The binder covers a surface of a LysM domain-containing protein from Gammaproteobacteria that runs from a helical stretch near the N-terminus across neighbouring strands and loops. The helical part is rich in nonpolar side chains, while the strands mix isoleucines with polar and charged residues. The binder is a three-helix miniprotein of 71 residues.

Target sequence: MGLFDFAKNIGSKLFTSDADAAKNITDHILSNNPGVENLSVIFKDGEATLIAESNTFEAAQIAVLMAGNVEGVTKVIPKFQINDVTTDTEEGEEATTEVDIVAALEPANIEYYIIQSGDSLSKIAKKYYNNAAEYPRIFEANKEVIKDPGLIYPGQKIRIPLDE

Starting binder: SFAAEPVNVRPMRLLLRDMPGVDEGMMERYLAAMREFVRESGEEGKQLTQDQYYRFLEWLREREAREAAQQ

Here is the predicted structure of the unmutated complex.
């Protein structure tokens, strides 16, 4: 009872029922891999723990965003080792905490939107900006996860830049 | 260095890093247990997955229960 029980309060028990969710998050990230290697995903109670090696902080940040865009994910806990193959680098020893990576992504005026069946970026721009022609603002804010403005999927979480 | 550890033990170290209540001694005990698990289960060299992680946790519970029963 020693080792497992000691972590009980913080590393709460992981439920085995979410294996499909962990696989879905993994497949989502790897389908358009931003530069992460040896990715492992543990999913529990809406929390996705991403364990990987990453070539850059940017790749790790994109992986965090991609995980957060999966339906059912309410929190992403990044556990990355940032690898740098150069000898003279500003390599942080690792980007090891949710705060370090997620804080760097926090935008000034953003609303999150979950894509619904039948949506397009133009329809969403009409909803939020009262101007369908403004859809490029949404596309540019989500280029890490949207590569083609015509290819979006229900359940995908995106950022809507707001004026101010 | 970190890159020298087996591919299924390295992620365990990352998972436990900065976890409250896990000091260096406890970290090393978890990692030693994981190394034993992968050796006994024949999973050396396999990447850590959700399934492997749950099987490791169950293996830990069973081992600790057996050790307690031998008292």
């Amino acid at each position: 009872m020693g080792l497992f029980d000691f972590a009980k309060n913080i590393g709460s028990k992981l439920f085995t029922s979410d294996a499909d969710a962990a696989k879905n998050i993994t497949d989502h990230i790897l389908s358009n891999n931003p530069g992460v290697e040896n990715l492992s995903v543990i999913f529990k109670d809406g929390e996705a723990t991403l364990i990987a090696e990453s070539n850059t902080f940017e790749a790790a940040q994109i992986a965090v965003l991609m995980a957060g865009n999966v339906e059912g994910v309410t929190k992403v806990i990044p556990k990355f080792q940032i690898n740098d193959v150069t000898t003279d680098t500003e390599e942080g020893e690792e980007a090891t905490t949710e705060v370090d990576i997620v804080a760097a992504l926090e935008p000034a005026n953003i609303e999150y939107y979950i894509i619904q069946s039948g949506d397009s970026l133009s329809k969403i721009a009409k909803k939020y900006y009262n101007n369908a022609a403004e859809y490029p603002r949404i596309f540019e804010a989500n280029k890490e996860v949207i590569k083609d403005p015509g290819l979006i999927y229900p359940g995908q979480k995106i950022r809507i830049p707001l004026d101010e | 260095s970190f890159a020298a550890e087996p591919v299924n033990v390295r992620p365990m170290r990352l998972l436990l890093r900065d976890m409250p209540g896990v000091d260096e001694g406890m970290m090393e005990r978890y990692l030693a247990a994981m190394r034993e698990f992968v050796r006994e289960s024949g999973e050396e060299g396999k990447q850590l997955t959700q399934d492997q992680y749950y099987r490791f946790l169950e293996w830990l519970r069973e081992r600790e229960a057996r050790e307690a029963a031998q008292q």

Nothing here is measured in a lab: structures and outcomes alike are computed predictions. Each candidate carries mutations of the binder and is compared with the current lead, initially the starting design.

## Candidate 1

The M34F, Q50D, R61E variant's affinity is estimated to be close to the current lead's. In helix 3, Q50 packs against target A19, A22 and I42 and hydrogen-bonds to the target F43 backbone, whereas the shorter aspartate only grazes A19. Position 61, in the same helix, rests on target F4 with either charge, and position 34 in helix 2 makes no lasting contact. The glutamine's contacts seem dispensable or compensated. The lead stands.

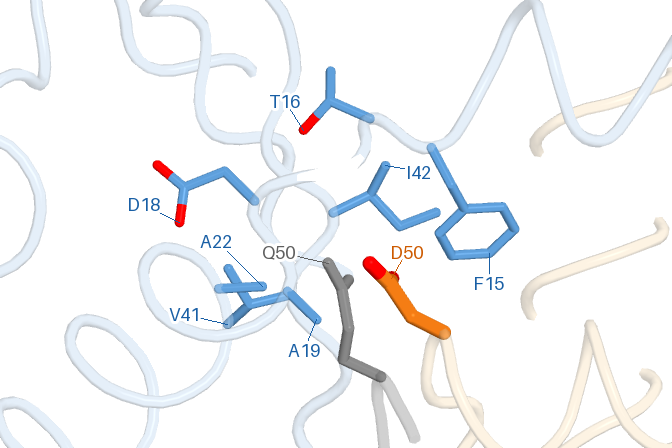
Q50D near target A19, A22 and I42, with the old side chain gray, the new one orange and target residues blue. Here and below, any dashes link polar atoms that lie close in one sampled model; some don't hold up in repeat predictions, and the text doesn't count them.

## Candidate 2

Built from the current lead, the R10K, Q47M variant is predicted to bind neither more strongly nor more weakly. Lysine in helix 1 loses arginine's salt bridge to target E53. In the loop before helix 3, methionine's side chain cannot replace glutamine's hydrogen bonds to the backbone of target N38 and L39. The binder shifts, bringing its V7 against target L14 and F15, which may compensate. Neither mutation is kept.

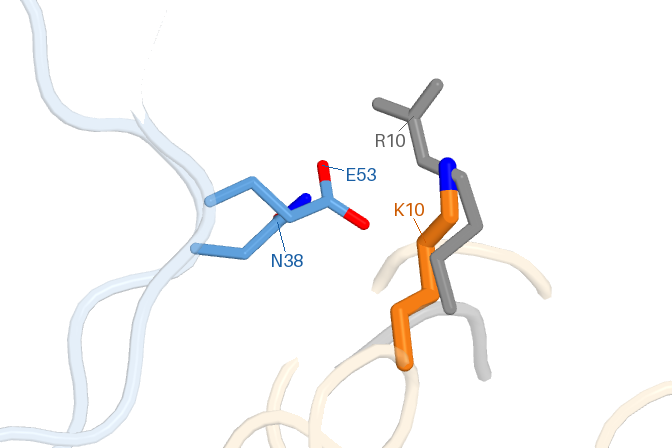
R10K beside target N38 and E53.

## Candidate 3

If P20F and Y30L are made, the binder is expected to bind worse. Loop residue P20 has no lasting target contact, while Y30 in helix 2 rests on target L3. The variant cannot be placed reliably, so losing an aromatic ring and losing proline's backbone constraint are both possible causes.

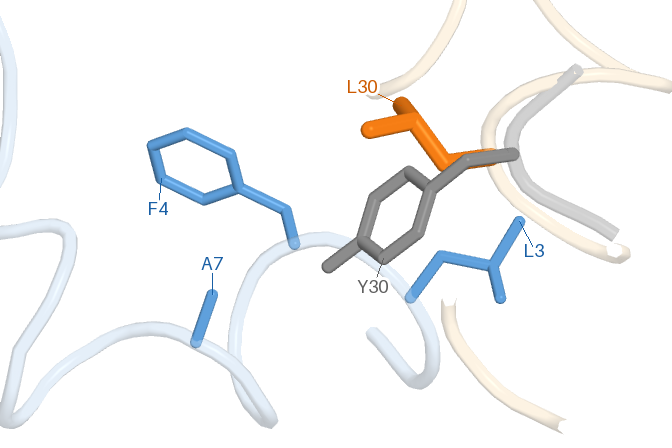
Y30L near target L3, F4 and A7, with the variant laid onto the earlier design's pose.

## Candidate 4

Following M26H and Y54K, the modelled complex is about equally stable. Histidine in helix 2 gains contact with target F6, while lysine in helix 3 gives up tyrosine's packing on target L14. The binder moves, setting its L15 on target I42 and its L16 on target I10 but breaking R17's backbone-directed hydrogen bonds. Gains and losses appear to cancel, and the lead is unchanged.

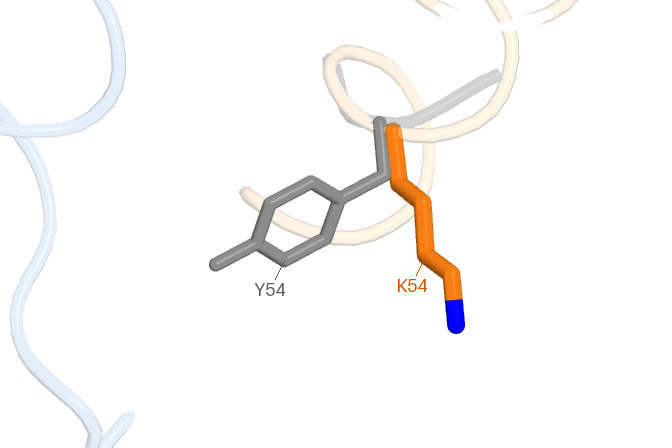
Y54K, with the old binder laid onto the new pose and no target residue near enough to draw.

## Candidate 5

Assuming the binder acquires Y30E, L48A and L60S, the complex is predicted to be less stable. Y30 and helix 3's L60 both cover target L3, and loop residue L48 lies against target S40. No dependable pose emerges. Charged or small polar replacements would plausibly shield the target's leucine poorly, though no single mutation can be blamed.

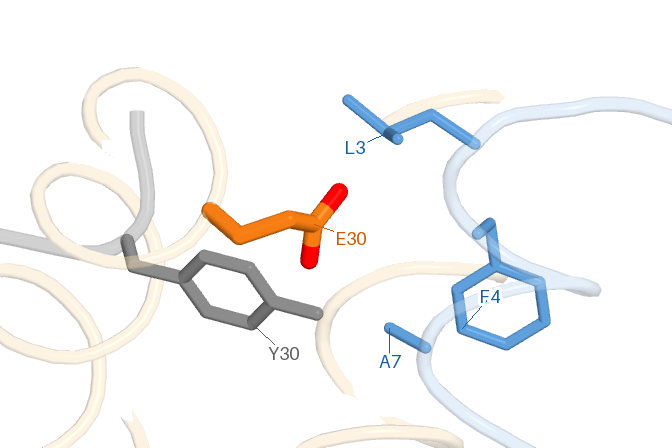
Y30E near target L3, F4 and A7.

## Candidate 6

The estimated affinity of the P11Q, V38T, Y54F variant is higher than the current lead's. In helix 1, glutamine keeps proline's packing on target I51 and adds a hydrogen bond to the target N38 backbone, which proline cannot donate. Position 38 in helix 2 stays off the interface, and F54 loses tyrosine's contact with target L14. As the binder shifts, its V7, M12 and L15 meet target N38, L14 and I42, respectively. Glutamine is a plausible but unproven cause. All three mutations pass into the new lead.

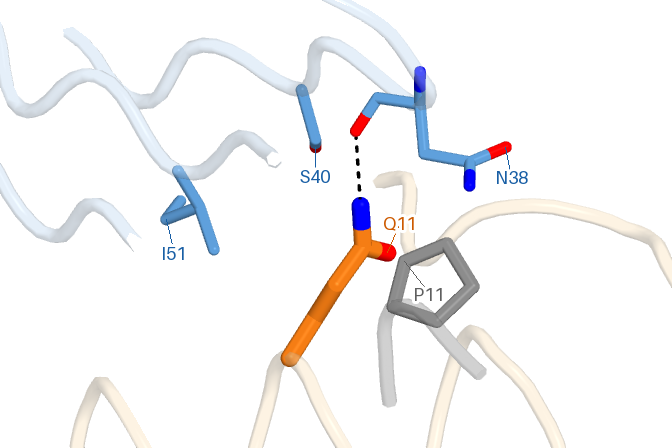
P11Q beside target N38, S40 and I51.

## Candidate 7

Made from this lead, the R29M, Q47G variant is the weaker binder in the prediction. Position 29 in helix 2 only brushes target L3 either way. Glycine removes Q47's packing on target N38 and L39 and its hydrogen bond to the latter's backbone, and neighbouring binder L48 loses contacts too. Since methionine at 47 was tolerated in candidate 2, loop flexibility may matter more than the lost bond.

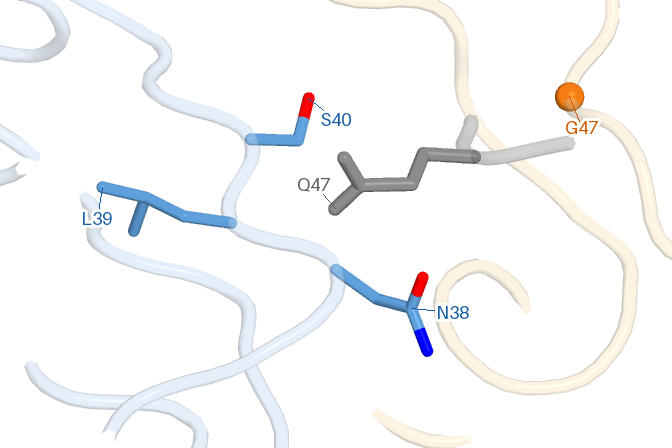
Q47G beside target N38, L39 and S40.

## Candidate 8

With L48M and R61E, the binder is expected to bind far better. The local contacts do not explain this: M48 merely grazes target F15 and loses L48's backbone hydrogen bond to target S40, while E61 rests on target F4 as arginine did. Elsewhere, binder Q11 now hydrogen-bonds to S40, binder F2 packs on target E53 and binder L14 reaches target F80. The pair may let helix 1 seat better on the strands. Both mutations are carried forward in the new lead.

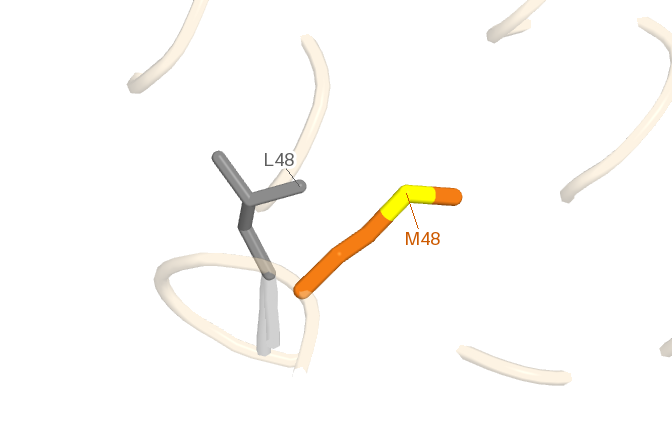
L48M, with the old binder laid onto the new pose and no target residue close enough to show.

## Candidate 9

After Q11P and T38V, the computed complex is less stable than the current lead's. These mutations restore two starting residues. Proline forfeits both of glutamine's hydrogen bonds, to target N38 and S40, and hardly reaches target I51. Position 38 again has no lasting contact, which strengthens the case for glutamine without isolating it.

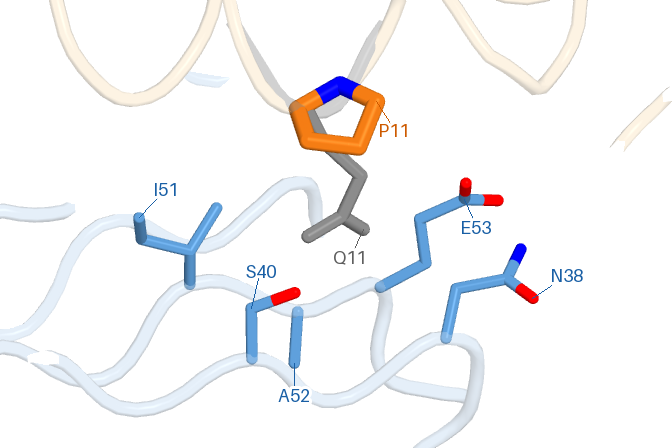
Q11P beside target N38, S40 and I51.

## Candidate 10

Should the binder acquire F2L and M48L, the complex is predicted to be much less stable. Near the binder's N-terminus, F2 lies against target E53 and Q81, and leucine holds neither. L48 regains its backbone bond to target S40, while binder Q11 loses its bond there and binder L14 leaves target I51 and K79. Positions 48 and 11 may compete for that serine, although the missing ring could equally explain the drop.

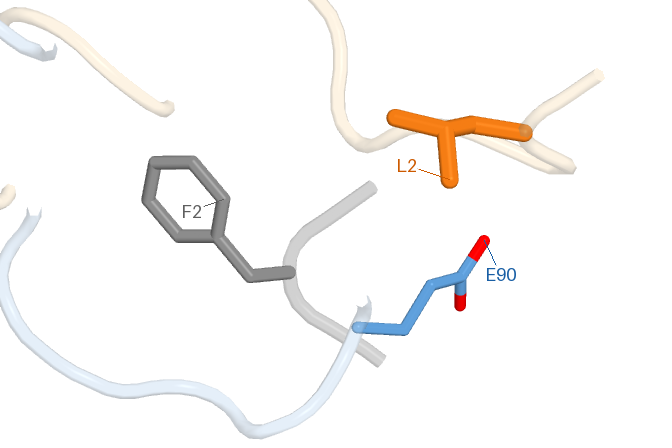
F2L near target E90, with the old binder laid onto the new pose.

## Candidate 11

The R17Q, R63Y variant's affinity is estimated to be far below the current lead's. In the loop after helix 1, R17 forms a salt bridge with target E98 and a backbone hydrogen bond with target K79. Neutral, shorter glutamine keeps neither. Position 63 in helix 3 only skims target L3 in both forms, making the lost arginine the likelier cause.

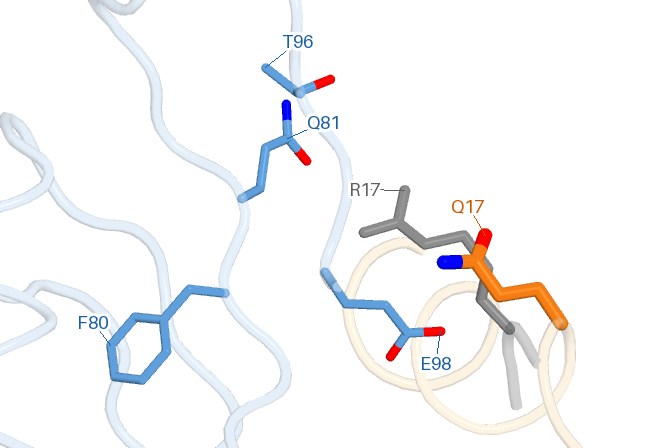
R17Q near target F80, Q81, T96 and E98.

## Candidate 12

Derived from the current lead, the F2K, Y53W variant is predicted to be much the weaker binder. Lysine abandons target E53 and Q81, only brushing target E94. In helix 3, Y53 packs on target A7, G11, L14 and F15 and hydrogen-bonds to the A7 backbone. Bulkier tryptophan keeps that bond but trades packing on A7 and L14 for target K8. Either change could account for binder L14 slipping off target I51 and F80.

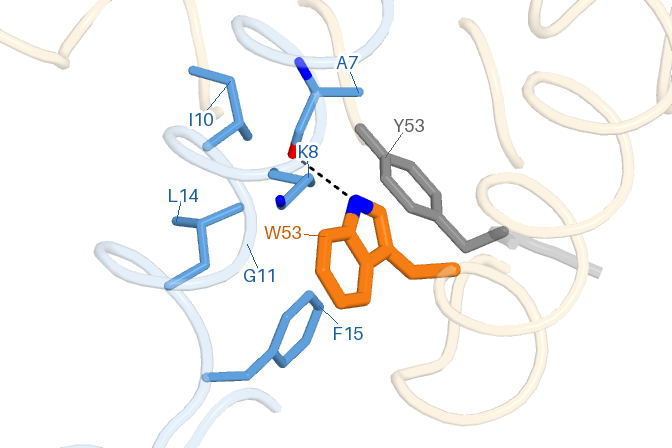
Y53W among target A7, K8, G11, L14 and F15.

## Candidate 13

If L14H, R29K and Q50E are introduced, the binder is expected to bind far worse. Binder L14, in helix 1, nestles among target I51, K79, F80 and Q81. The more polar histidine leaves them to hydrogen-bond with target E98, and binder F2 loses its contacts as well. K29 loosens against target L3, while E50 still rests on target F15. The vacated leucine site looks the most costly change.

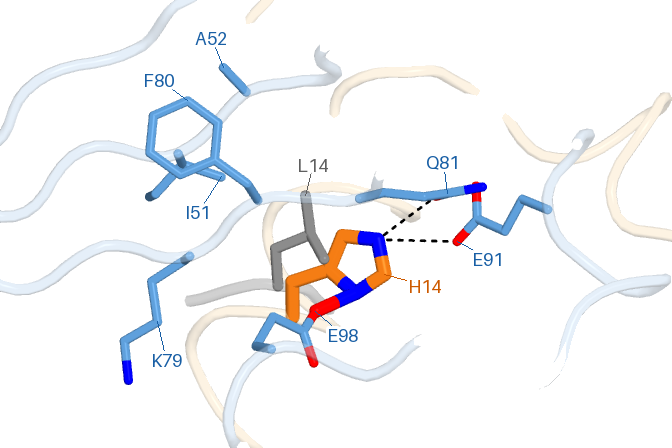
L14H near target I51, K79, F80, Q81 and E98.

## Candidate 14

Following L15E and Y53M, the modelled complex is far less stable. In the lead, helix 1's L15 covers target I42 and I51, a nonpolar patch ill suited to a carboxylate. Methionine lacks the ring and hydroxyl that Y53 presents to the target's helix. The variant's placement is too uncertain to distinguish these explanations.

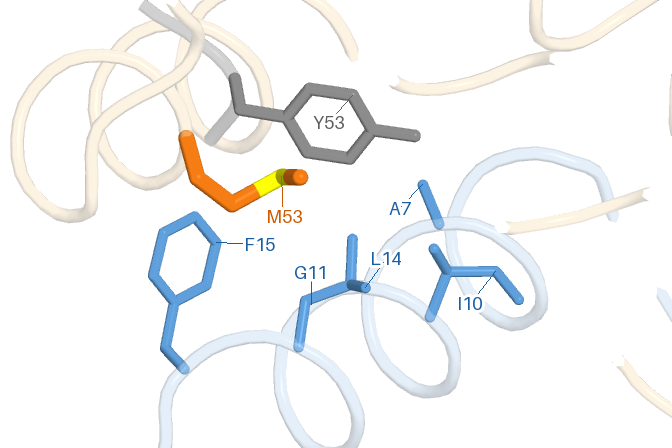
Y53M near target A7, G11, L14 and F15.

## Candidate 15

Assuming the binder takes on L14N and D18E, the complex is predicted to be much less stable. Asparagine exchanges leucine's packing for a hydrogen bond to target E53, and binder F2 and V7 lose their contacts. The longer E18, in the loop after helix 1, packs more closely on target K79. As with histidine, a new hydrogen bond at 14 seems poor compensation for nonpolar packing.

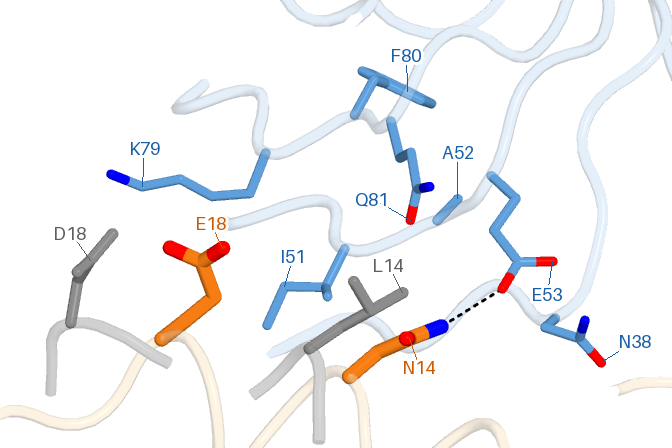
L14N and D18E near target I51, E53, K79, F80 and Q81.

## Candidate 16

The affinity estimated for the R10G, R29K, K46E variant is far lower than the current lead's. R10 pairs with target E53, R29 rests on target L3, and loop residue K46 on target N38. No reliable pose is obtained. Candidate 2 tolerated losing the salt bridge in an earlier lead, so glycine's weakening of helix 1 or the charge reversal at 46 may contribute.

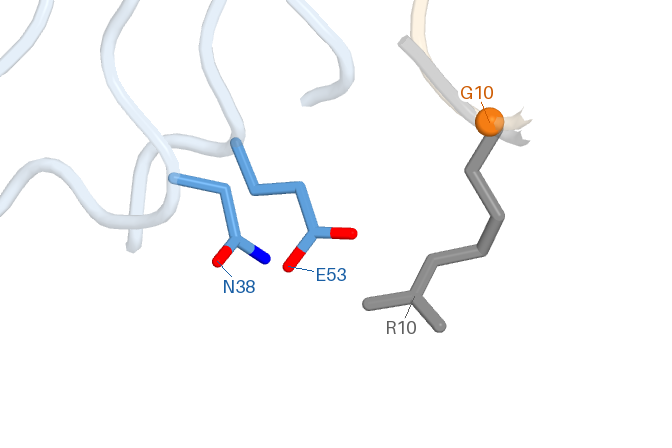
R10G beside target N38 and E53.

## Candidate 17

Built on the current lead, the M19K, Y53L, E64W variant is computed to bind far more weakly. Leucine cannot supply Y53's hydrogen bond and leaves the target's helix for target I42, which binder L15 no longer covers. Loop position 19 and helix 3 position 64 lose only glancing contacts, pointing toward the tyrosine as the main loss.

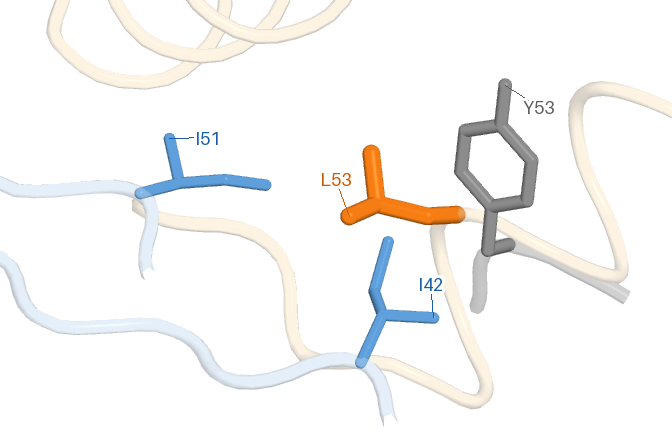
Y53L near target I42 and I51, with the old binder laid onto the new pose.

## Candidate 18

If L14I and Y30F are made, binding is expected to be far worse. Isoleucine retains target I51, K79 and Q81 but misses F80. Phenylalanine retains target L3, F6 and A7 but misses I10. Binder Q11 also loses target S40 and I51, and binder L15 loses target I42. Both mutations are conservative, suggesting that branching at 14, the hydroxyl at 30, or both are needed for a close fit.

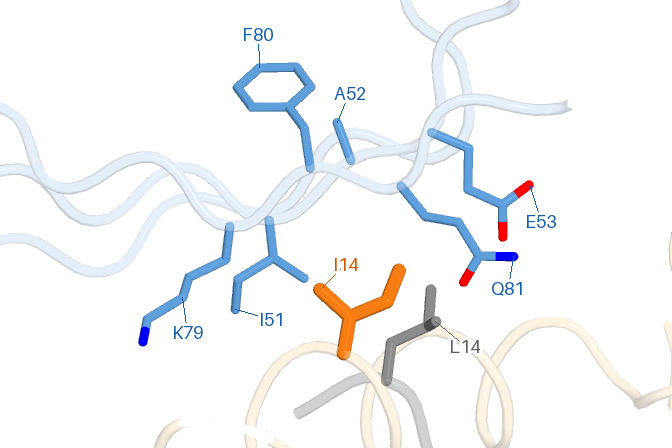
L14I near target I51, K79, F80 and Q81.

## What the predictions favor

The best design is candidate 8, which carries P11Q, V38T, L48M, Y54F and R61E. It has a confidently modelled interface and is predicted to bind far better than the starting design.

Final binder: SFAAEPVNVRQMRLLLRDMPGVDEGMMERYLAAMREFTRESGEEGKQMTQDQYFRFLEWLEEREAREAAQQ

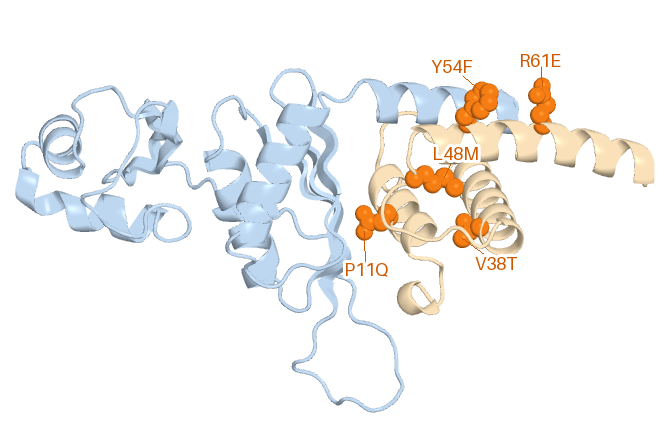
The final complex, with the target pale blue, the binder pale orange and side chains that differ from the start as orange spheres.

On the target's strands, the predictions favor a nonpolar core with polar links around it. Binder L14 and L15 cover target I51, F80 and I42, and aromatic F2 lies against target E53 and Q81. Glutamine at 11 supplies hydrogen bonds to target N38 and S40, while arginines at 10 and 17 pair with target E53 and E98.

On the target's helix, they favor tyrosines at 30 and 53, supported by binder M26, L57 and L60, over the nonpolar face extending from target L3 to F15. Methionine at 48 and glutamate at 61 are favored as a pair, possibly through indirect effects on the fit.

The predictions disfavor polar residues at 14 and 15, glycine at 10 or 47, and loss of F2, R17 or either tyrosine, even to similar side chains. Because every mutation arrives with others, these preferences are inferences from combinations.